# Mutating a nanobody against a 4-hydroxybenzoyl-CoA thioesterase

An aspartate stands out at this site, a negative charge on a strand where its neighbors are valine and isoleucine. Helical phenylalanines and an arginine-bearing loop also form part of the surface. The target is a 4-hydroxybenzoyl-CoA thioesterase protein from Pseudomonadota, and the binder is a nanobody of 113 residues.

Target sequence: MSKTIIHPVRVEFGDCDPAGIVYFPNFFRWYDAASRNFFHECGVPPWRDTEKTRGIIGTPVVDISSRFVRPATYGDRIEVHSSIVEWNDKTFVMQHEIKRDGELLCEGRDVRVFAIRHPDDPARIKAIPIPADIREMCS

Starting nanobody: QVQLQESGGGLVQPGGSLRLSCAASGTIDSMRTMGWYRQAPGKERELVASILPGGWLLYAESVEGRFTISRDNVKNTLYLQMNSLKPEDTAMYYCRDAQYQSWGQGTQVTVSS

In silico complex, binder last:
């Protein structure tokens, strides 16, 4: 059984276009914040700490899909419901559902990796095999 | 919506080089995940290389050391420099903007003697 973690968000003025409708890339920003909250709620140390202790710098998104059902507007109180729905050798998939008062506004799936810095090139990263201890903490 | 247009594919001998370009219709920035995917006949589309938020570069193991991804924010263009090409690199190559969920039409790369 996978965990579902809820990340509450308040839609602010700066999240919106001039018509008061959320500018759609902000949904992806919220998915990303929800992923950090997910790991925090599972007991995983902040990425700045895991970098020092084991080289893990984070879980960057390598791809994402999203389906937009209804808009969000300024002042909305929304929730990002996030779960890890798939574990592969070096990738994992998170499902996100953004809801307002139980009504689905959009849903997304992002493909992520656990990343370390590349030893030969500071601009590069490497995806590592899923850390078994982190997988256990998040399951 | 962002439109993507690939170019630079073609027929090349093993060991040769090609440079793919992907022109974007809008401004691209460092906070977007953009990359190159490829699909060989009868196979699933696979990631080749990606530029992640903050400028981090991720490569598939099969192309590491041979391919270089880069981005020109002035020209709004994503590049893939492909060196030491092998027959197994033969595929349709697609540009991807993940946040805008955009694909280009693809450009064919064929490596054959």
């Amino acid at each position: 059984m996978s965990k579902t973690i809820i990340h509450p968000v308040r839609v602010e003025f700066g999240d919106c276009d001039p018509a008061g409708i959320v500018y759609f890339p902000n949904f992806f920003r919220w998915y990303d914040a929800a992923s950090r909250n997910f790991f925090h709620e599972c007991g995983v140390p902040p990425w700045r700490d895991t970098e020092k202790t084991r080289g893990i710098i984070g879980t960057p998104v390598v791809d994402i899909s999203s389906r937009f059902v209804r808009p969000a507007t300024y002042g909305d109180r929304i929730e990002v419901h996030s779960s890890i729905v798939e574990w592969n050798d070096k990738t994992f998939v998170m499902q996100h559902e953004i809801k307002r008062d139980g009504e689905l506004l959009c849903e997304g799936r992002d493909v992520r990796v656990f990343a370390i810095r590349h030893p030969d090139d500071p601009a590069r990263i490497k995806a590592i095999p899923i850390p078994a201890d982190i997988r256990e903490m998040c399951s | 919506q962002v439109q993507l247009q690939e170019s630079g594919g073609g027929l090349v001998q093993p060991g040769g080089s090609l440079r793919l370009s992907c022109a974007a219709s809008g401004t691209i920035d460092s906070m977007r995940t953009m990359g190159w995917y490829r699909q060989a006949p009868g196979k699933e589309r696979e990631l080749v290389a990606s530029i992640l938020p903050g400028g981090w570069l991720l490569y598939a193991e099969s192309v590491e050391g041979r391919f270089t991804i880069s981005r020109d924010n002035v020209k709004n263009t994503l590049y893939l420099q492909m060196n030491s090409l092998k027959p197994e690199d033969t595929a349709m190559y697609y540009c991807r903007d993940a946040q805008y969920q955009s694909w280009g039409q693809g450009t064919q790369v064929t490596v054959s003697s």

All structures and outcomes here were predicted by a structural model and, though plausible, were never verified by measurement. Residues are numbered sequentially along each chain, without an antibody numbering scheme. Every mutation was in the binder, and each variant was built on and compared with the running best, initially the starting nanobody.

## R96D

Arg96 in the binder's CDR3 formed a salt bridge with the target's aspartate, Asp63, and a hydrogen bond to the backbone of target Ile64. The R96D variant was predicted to bind far worse and was dropped.

It could not be placed reliably on the target. Aspartate would face Asp63 with a like charge and cannot donate arginine's hydrogen bond, which probably cost both interactions.

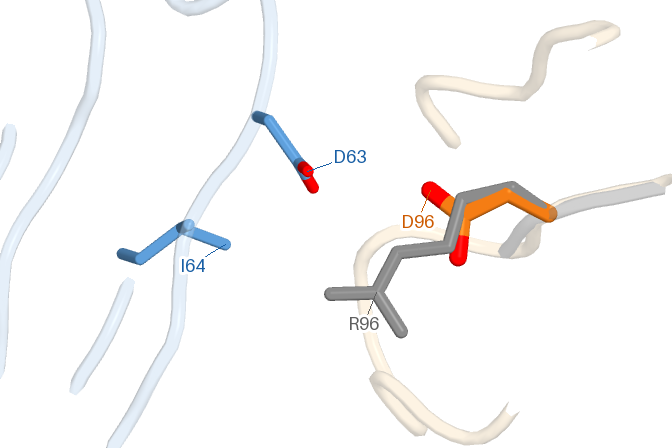
R96D overlaid on the earlier pose near Asp63 and Ile64, with the old side chain gray, the new one orange and target residues blue. These views use one predicted model apiece and draw its polar contacts as dashes; some don't hold up in repeat predictions, and the text doesn't count them.

## Y59F/R96S/Y100W

This variant changed Arg96 along with Tyr59 in CDR2, which lay against target Arg124, and Tyr100 in CDR3, which rested on target Phe24. With Y59F/R96S/Y100W in place, predicted binding fell sharply.

No dependable binding mode emerged. Both tyrosine replacements stayed aromatic, so the lost charge at position 96 was the natural suspect, but this variant could not separate the three effects.

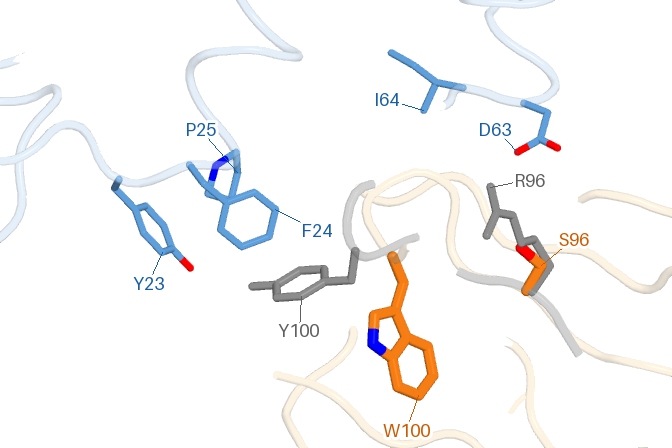
Y100W and R96S overlaid on the earlier pose, with target Tyr23, Phe24, Pro25, Asp63 and Ile64.

## S50Y/L52I/L57R

In CDR2, Ser50 grazed target Val62, while Leu52 contacted target Pro60 and Ile125. Binder Leu57 made backbone-to-backbone hydrogen bonds with target Ala123 and Ile125 and leaned on Arg124. The computed verdict on S50Y/L52I/L57R was a much worse binder, so the starting nanobody remained the running best.

The complex was too uncertain to interpret. A bulky tyrosine or a differently branched isoleucine may have crowded the interface, or the arginine may have been repelled by target Arg124.

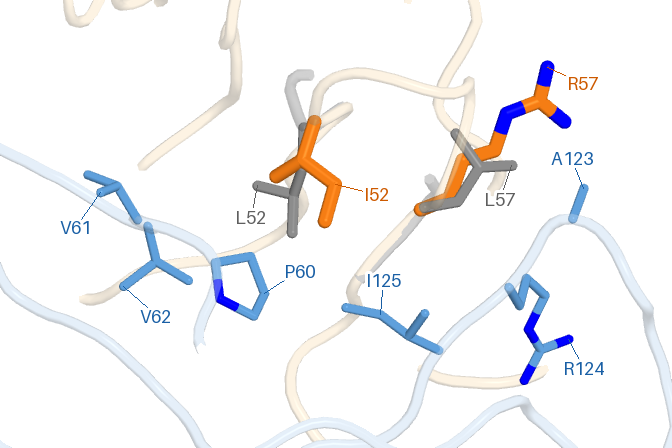
L52I and L57R overlaid on the earlier pose, with target Pro60 to Val62 and Ala123 to Ile125.

## M34I

Met34 in CDR1 had no consistent contact with the target. As a result of M34I, predicted affinity increased, and the variant became the running best.

Ile34 did not engage the target either, so contacts did not explain the gain. This position usually points into a nanobody's core, where isoleucine may have supported CDR1 more firmly.

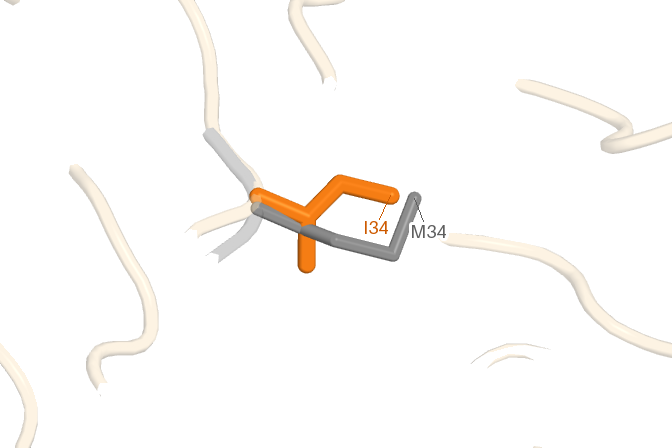
M34I, with no target residue close enough to draw.

## D29S

Asp29, also in CDR1, had no regular partner on the target at this stage. The reading on D29S was a predicted loss in affinity, and the aspartate was kept.

Ser29 found no partner either, while binder Trp56 lost the contact it made with target Ile57 in the running best. The effect was presumably indirect, through loop shape or charge.

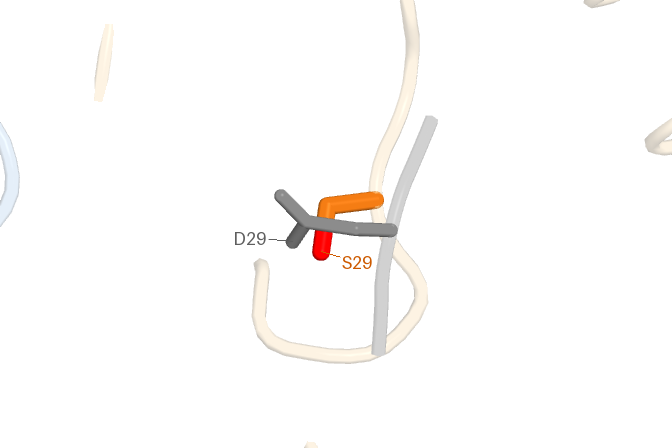
D29S, with no target residue within drawing range.

## T33N

Thr33 in CDR1 hydrogen-bonded to the backbone of target Val61 and sat against Val62. The T33N variant was predicted to bind worse and was set aside.

Asn33 kept the hydrogen bond but lost Val62, plausibly for lack of threonine's methyl group. Binder Leu52 also parted from target Ile125, and binder Trp56 from target Ile57.

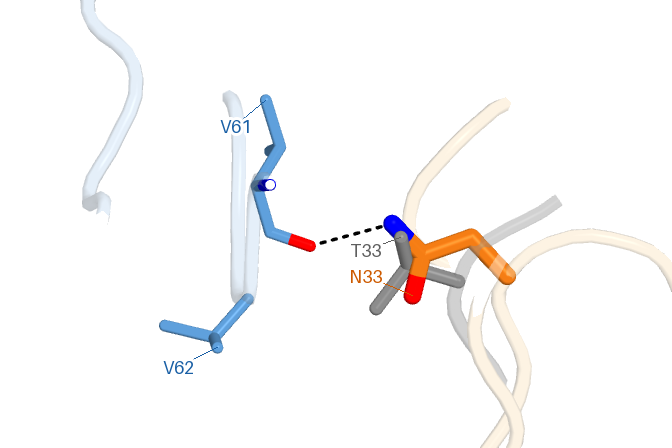
T33N beside target Val61 and Val62.

## A98N

Ala98 in CDR3 was tucked against target Asp63. With A98N in place, modelled binding fell steeply, and the mutation was discarded.

The variant had no trustworthy position on the target. A larger, polar side chain may have crowded Asp63 and disturbed its pairing with binder Arg96.

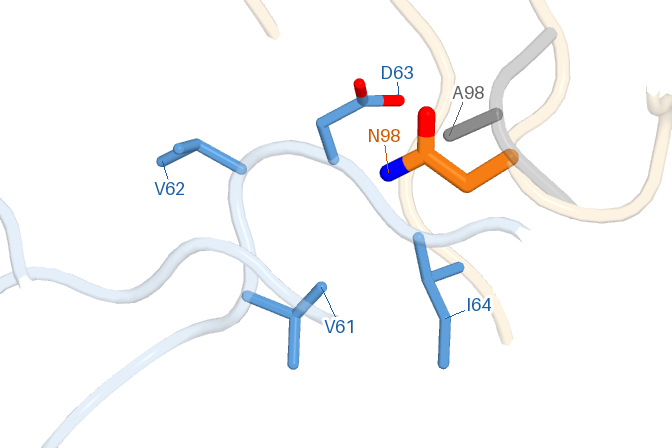
A98N with target Val61, Val62, Asp63 and Ile64.

## Y59W/R96L/Y100N

Binder Tyr59, Arg96 and Tyr100 engaged target Arg124, Asp63 and Phe24, respectively. The prediction marked Y59W/R96L/Y100N as a far worse binder, leaving the M34I design as the running best.

No reliable complex was obtained. Leucine cannot form a salt bridge, asparagine offers Phe24 no ring, and tryptophan needs more room than tyrosine, so any of the three could have contributed.

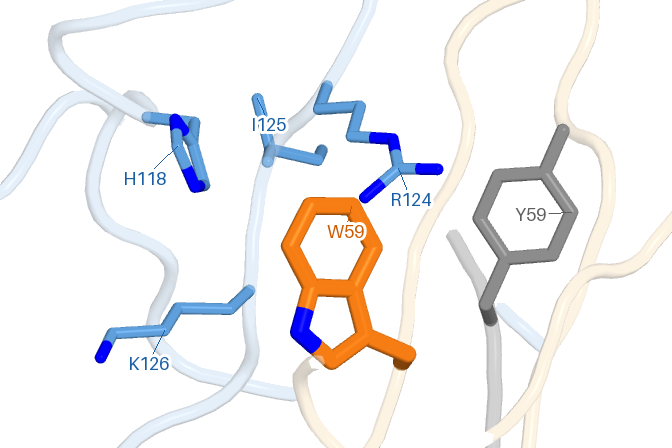
Y59W with target His118, Arg124, Ile125 and Lys126.

## I28S/T33N/P53I

Ile28 in CDR1 had no lasting target contact, Thr33 engaged target Val61 and Val62, and Pro53 in CDR2 just brushed Val61. As a result of I28S/T33N/P53I, computed affinity increased, and all three mutations joined M34I in the running best.

Neither Ser28 nor Ile53 held a target contact. Asn33 again kept only the bond to Val61, and binder Leu52 lost target Ile125. Since T33N alone had hurt on the same background, the gain apparently required one or both of its companions. The contacts did not show why, though replacing a proline could have let CDR2 settle differently.

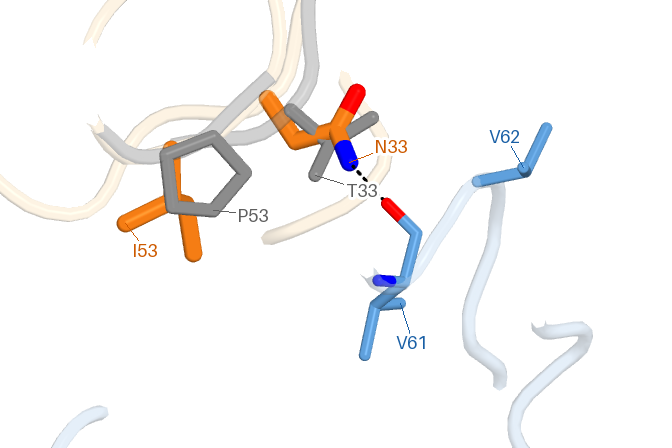
T33N and P53I with target Val61 and Val62.

## Q101L

Gln101 in CDR3 lay along target Ser65 and Ser66 and hydrogen-bonded to the Ser66 backbone. Q101L read as a large predicted loss in affinity and was not kept.

Leu101 touched only Ser65. An exposed strand backbone favors polar partners, and leucine probably failed because it could not replace the glutamine's hydrogen bond.

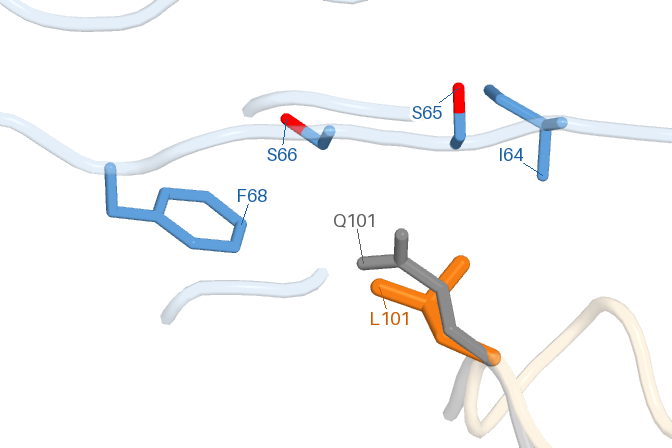
Q101L with target Ile64, Ser65, Ser66 and Phe68.

## L58Y

In the running best, Leu58 in CDR2 nestled against target Val62 and Ile125. The L58Y variant was expected to bind worse, so leucine stayed.

Tyr58 kept both partners. Binder Tyr37 gained a hydrogen bond to target Asp63, and binder Leu52 and Trp56 reached target Val62 and Arg124, respectively, while binder Ala98 lost Asp63. These shifts gave no clear explanation, although the ring may have fitted this aliphatic patch less well.

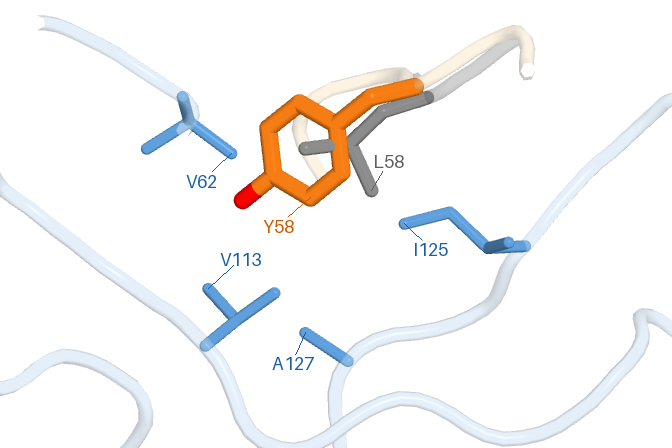
L58Y with target Val62, Val113, Ile125 and Ala127.

## R96S

Binder Arg96, still salt-bridged to target Asp63, was now changed to serine with no accompanying mutation. With R96S in place, predicted binding fell a long way, and the running best stood.

The nanobody no longer had a well-defined placement. A small neutral residue was damaging even without a charge reversal, which suggested that arginine's charge and reach anchored the interface.

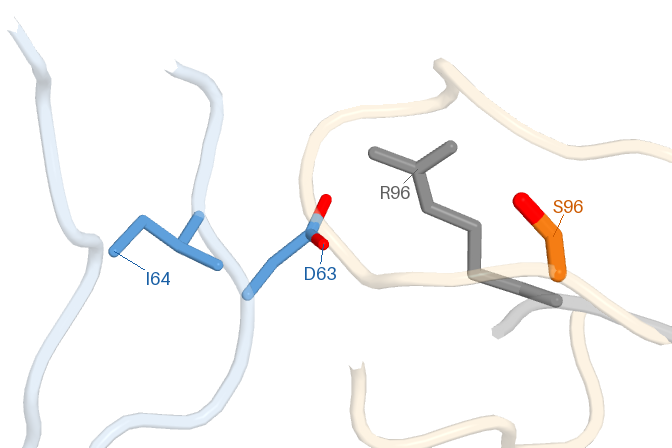
R96S overlaid on the earlier pose, with target Asp63 and Ile64.

## Q99E

Gln99 in CDR3 contacted the target's helical Phe24 and Phe28. The computed verdict on Q99E was a far better binder, and it was carried forward as the running best.

Glu99 kept only Phe28, and binder Asp29 came to rest on target Tyr23. Binder Leu58 lost target Val62, and binder Ala98 lost target Asp63. The glutamate formed no salt bridge, so its own contacts did not account for the gain. The added charge may have shifted the loops in a way that brought CDR1 to Tyr23.

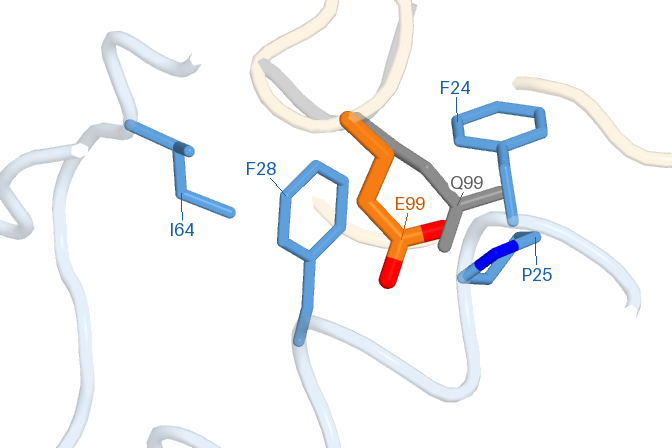
Q99E with target Phe24, Pro25, Phe28 and Ile64.

## L57V/Y59A/R96N

Binder Leu57 paired with the backbone of target Ala123 and Ile125, binder Tyr59 flanked target Arg124, and binder Arg96 held target Asp63 and Ile64. As a result of L57V/Y59A/R96N, modelled affinity decreased greatly, and none of the mutations was retained.

The binding geometry was left unresolved. Losing Arg96 was probably sufficient, given the single mutations there, so little could be concluded about the smaller CDR2 side chains.

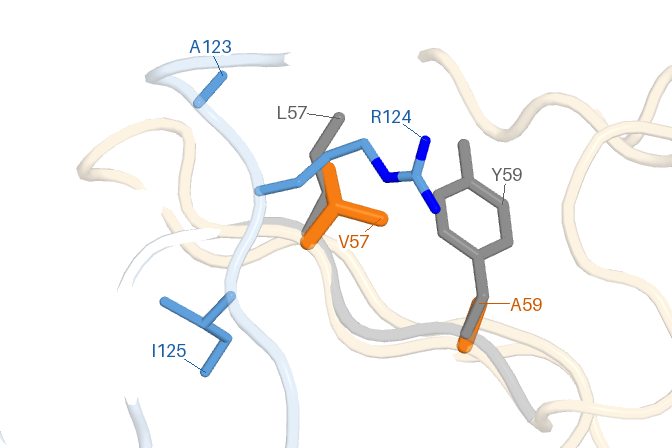
L57V and Y59A overlaid on the earlier pose, with target Ala123, Arg124 and Ile125.

## R32Y/L57R/Y59N

Arg32 in CDR1 skimmed target Tyr23 and Pro25, while binder Leu57 and Tyr59 both pressed on target Arg124, the leucine also on Ala123. The reading on R32Y/L57R/Y59N was a large predicted loss in affinity, and the variant was dropped.

Tyr32 reached target Phe28, Val61 and Ile64. Arg57 kept the backbone bonds and Arg124 but no longer nestled against Ala123, and Asn59 hardly reached Arg124. Among other shifts, binder Asp29 lost its hydrogen bond and packing with target Tyr23. A positive charge beside Arg124, the missing ring at 59 or a displaced CDR1 could each have outweighed the new contacts.

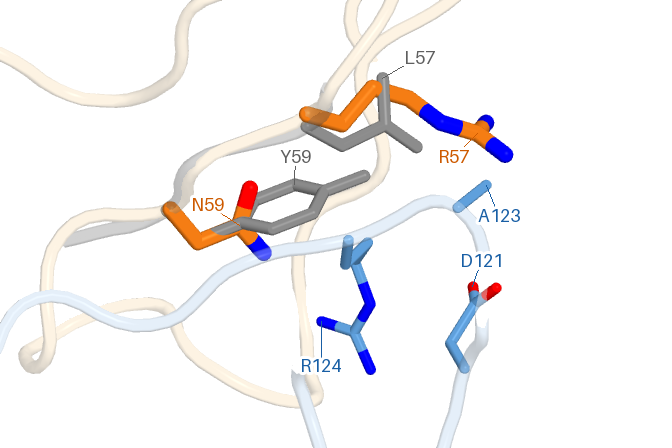
L57R and Y59N with target Asp121, Ala123 and Arg124.

## L52M

By this stage, Leu52 in CDR2 contacted only target Pro60. The L52M variant was predicted to bind much worse, and leucine was retained.

Met52 touched target Pro60, Val61, Val62 and Ile125, and binder Ala98 regained target Asp63, so lost contacts could not explain the result. The longer, more flexible methionine may have been costly to immobilize or may have strained the surrounding fit.

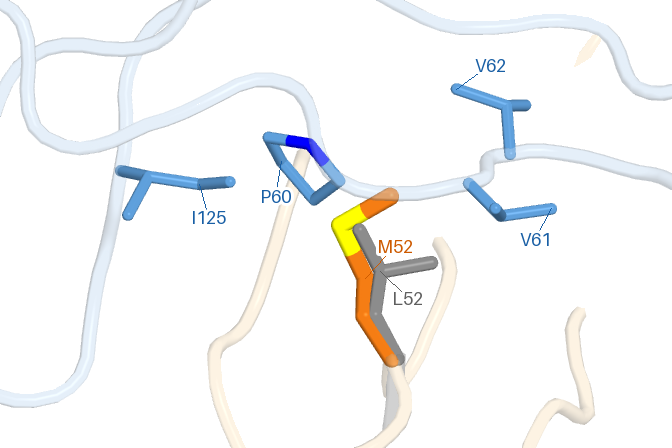
L52M with target Pro60, Val61, Val62 and Ile125.

## Y100E

Tyr100 in CDR3 still rested on target Phe24. With Y100E in place, computed binding fell sharply, and the running best was unchanged.

Glu100 made only glancing contact with Phe24. Binder Asp29 came away from target Tyr23, although binder Ala98 regained target Asp63. A carboxylate was probably a poor substitute for a ring against this nonpolar surface.

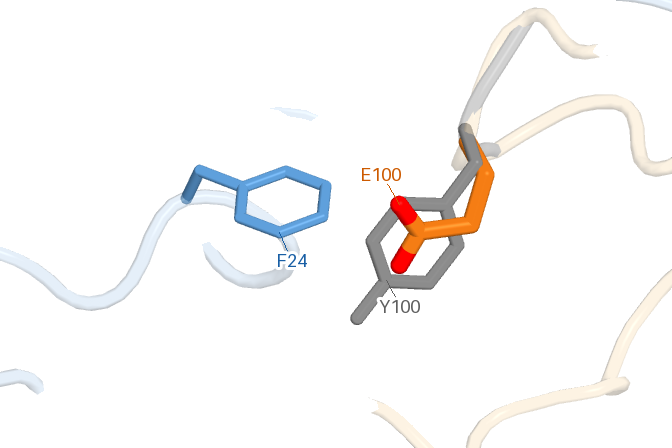
Y100E beside target Phe24.

## The final design: I28S/T33N/M34I/P53I/Q99E

The best design overall carried I28S/T33N/M34I/P53I/Q99E. It was predicted to bind far better than the starting nanobody, and its interface was modelled with confidence.

Final sequence: QVQLQESGGGLVQPGGSLRLSCAASGTSDSMRNIGWYRQAPGKERELVASILIGGWLLYAESVEGRFTISRDNVKNTLYLQMNSLKPEDTAMYYCRDAEYQSWGQGTQVTVSS

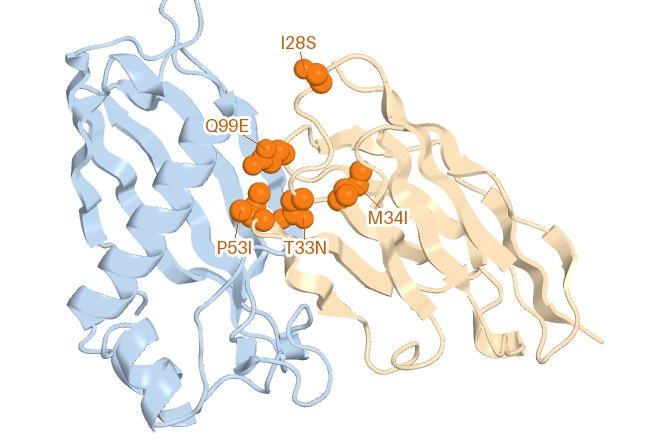
The whole final complex, with the target pale blue, the binder pale orange and the side chains that differ from the start as orange spheres.

## What this target wants from a binder

Along the target strand, the predictions favored polar partners: binder Arg96 for Asp63 and the Ile64 backbone, binder Gln101 for the Ser66 backbone, and a side chain at binder position 33 that could hydrogen-bond to Val61. Every variant lacking Arg96 fared far worse. Nearby, a small alanine was much preferred to asparagine at binder position 98.

At the target's helical phenylalanines, the predictions favored aromatic Tyr100 against Phe24 and Glu99 beside Phe28, with binder Asp29 meeting target Tyr23. In CDR2 they favored leucine at 52 and 58, against target Pro60 and Ile125. Binder Leu57 and Tyr59 held the target segment from Ala123 to Ile125, though neither was tested alone.

The predictions argued against removing the charge at binder position 96, the amide at 101 or the ring at 100, and against methionine at 52 or tyrosine at 58. Extra contacts were a poor guide. The predicted gains came instead from Glu99, from Ile34 away from the interface, and from I28S/T33N/P53I as a set, none of which gave the mutated residues a new partner on the target.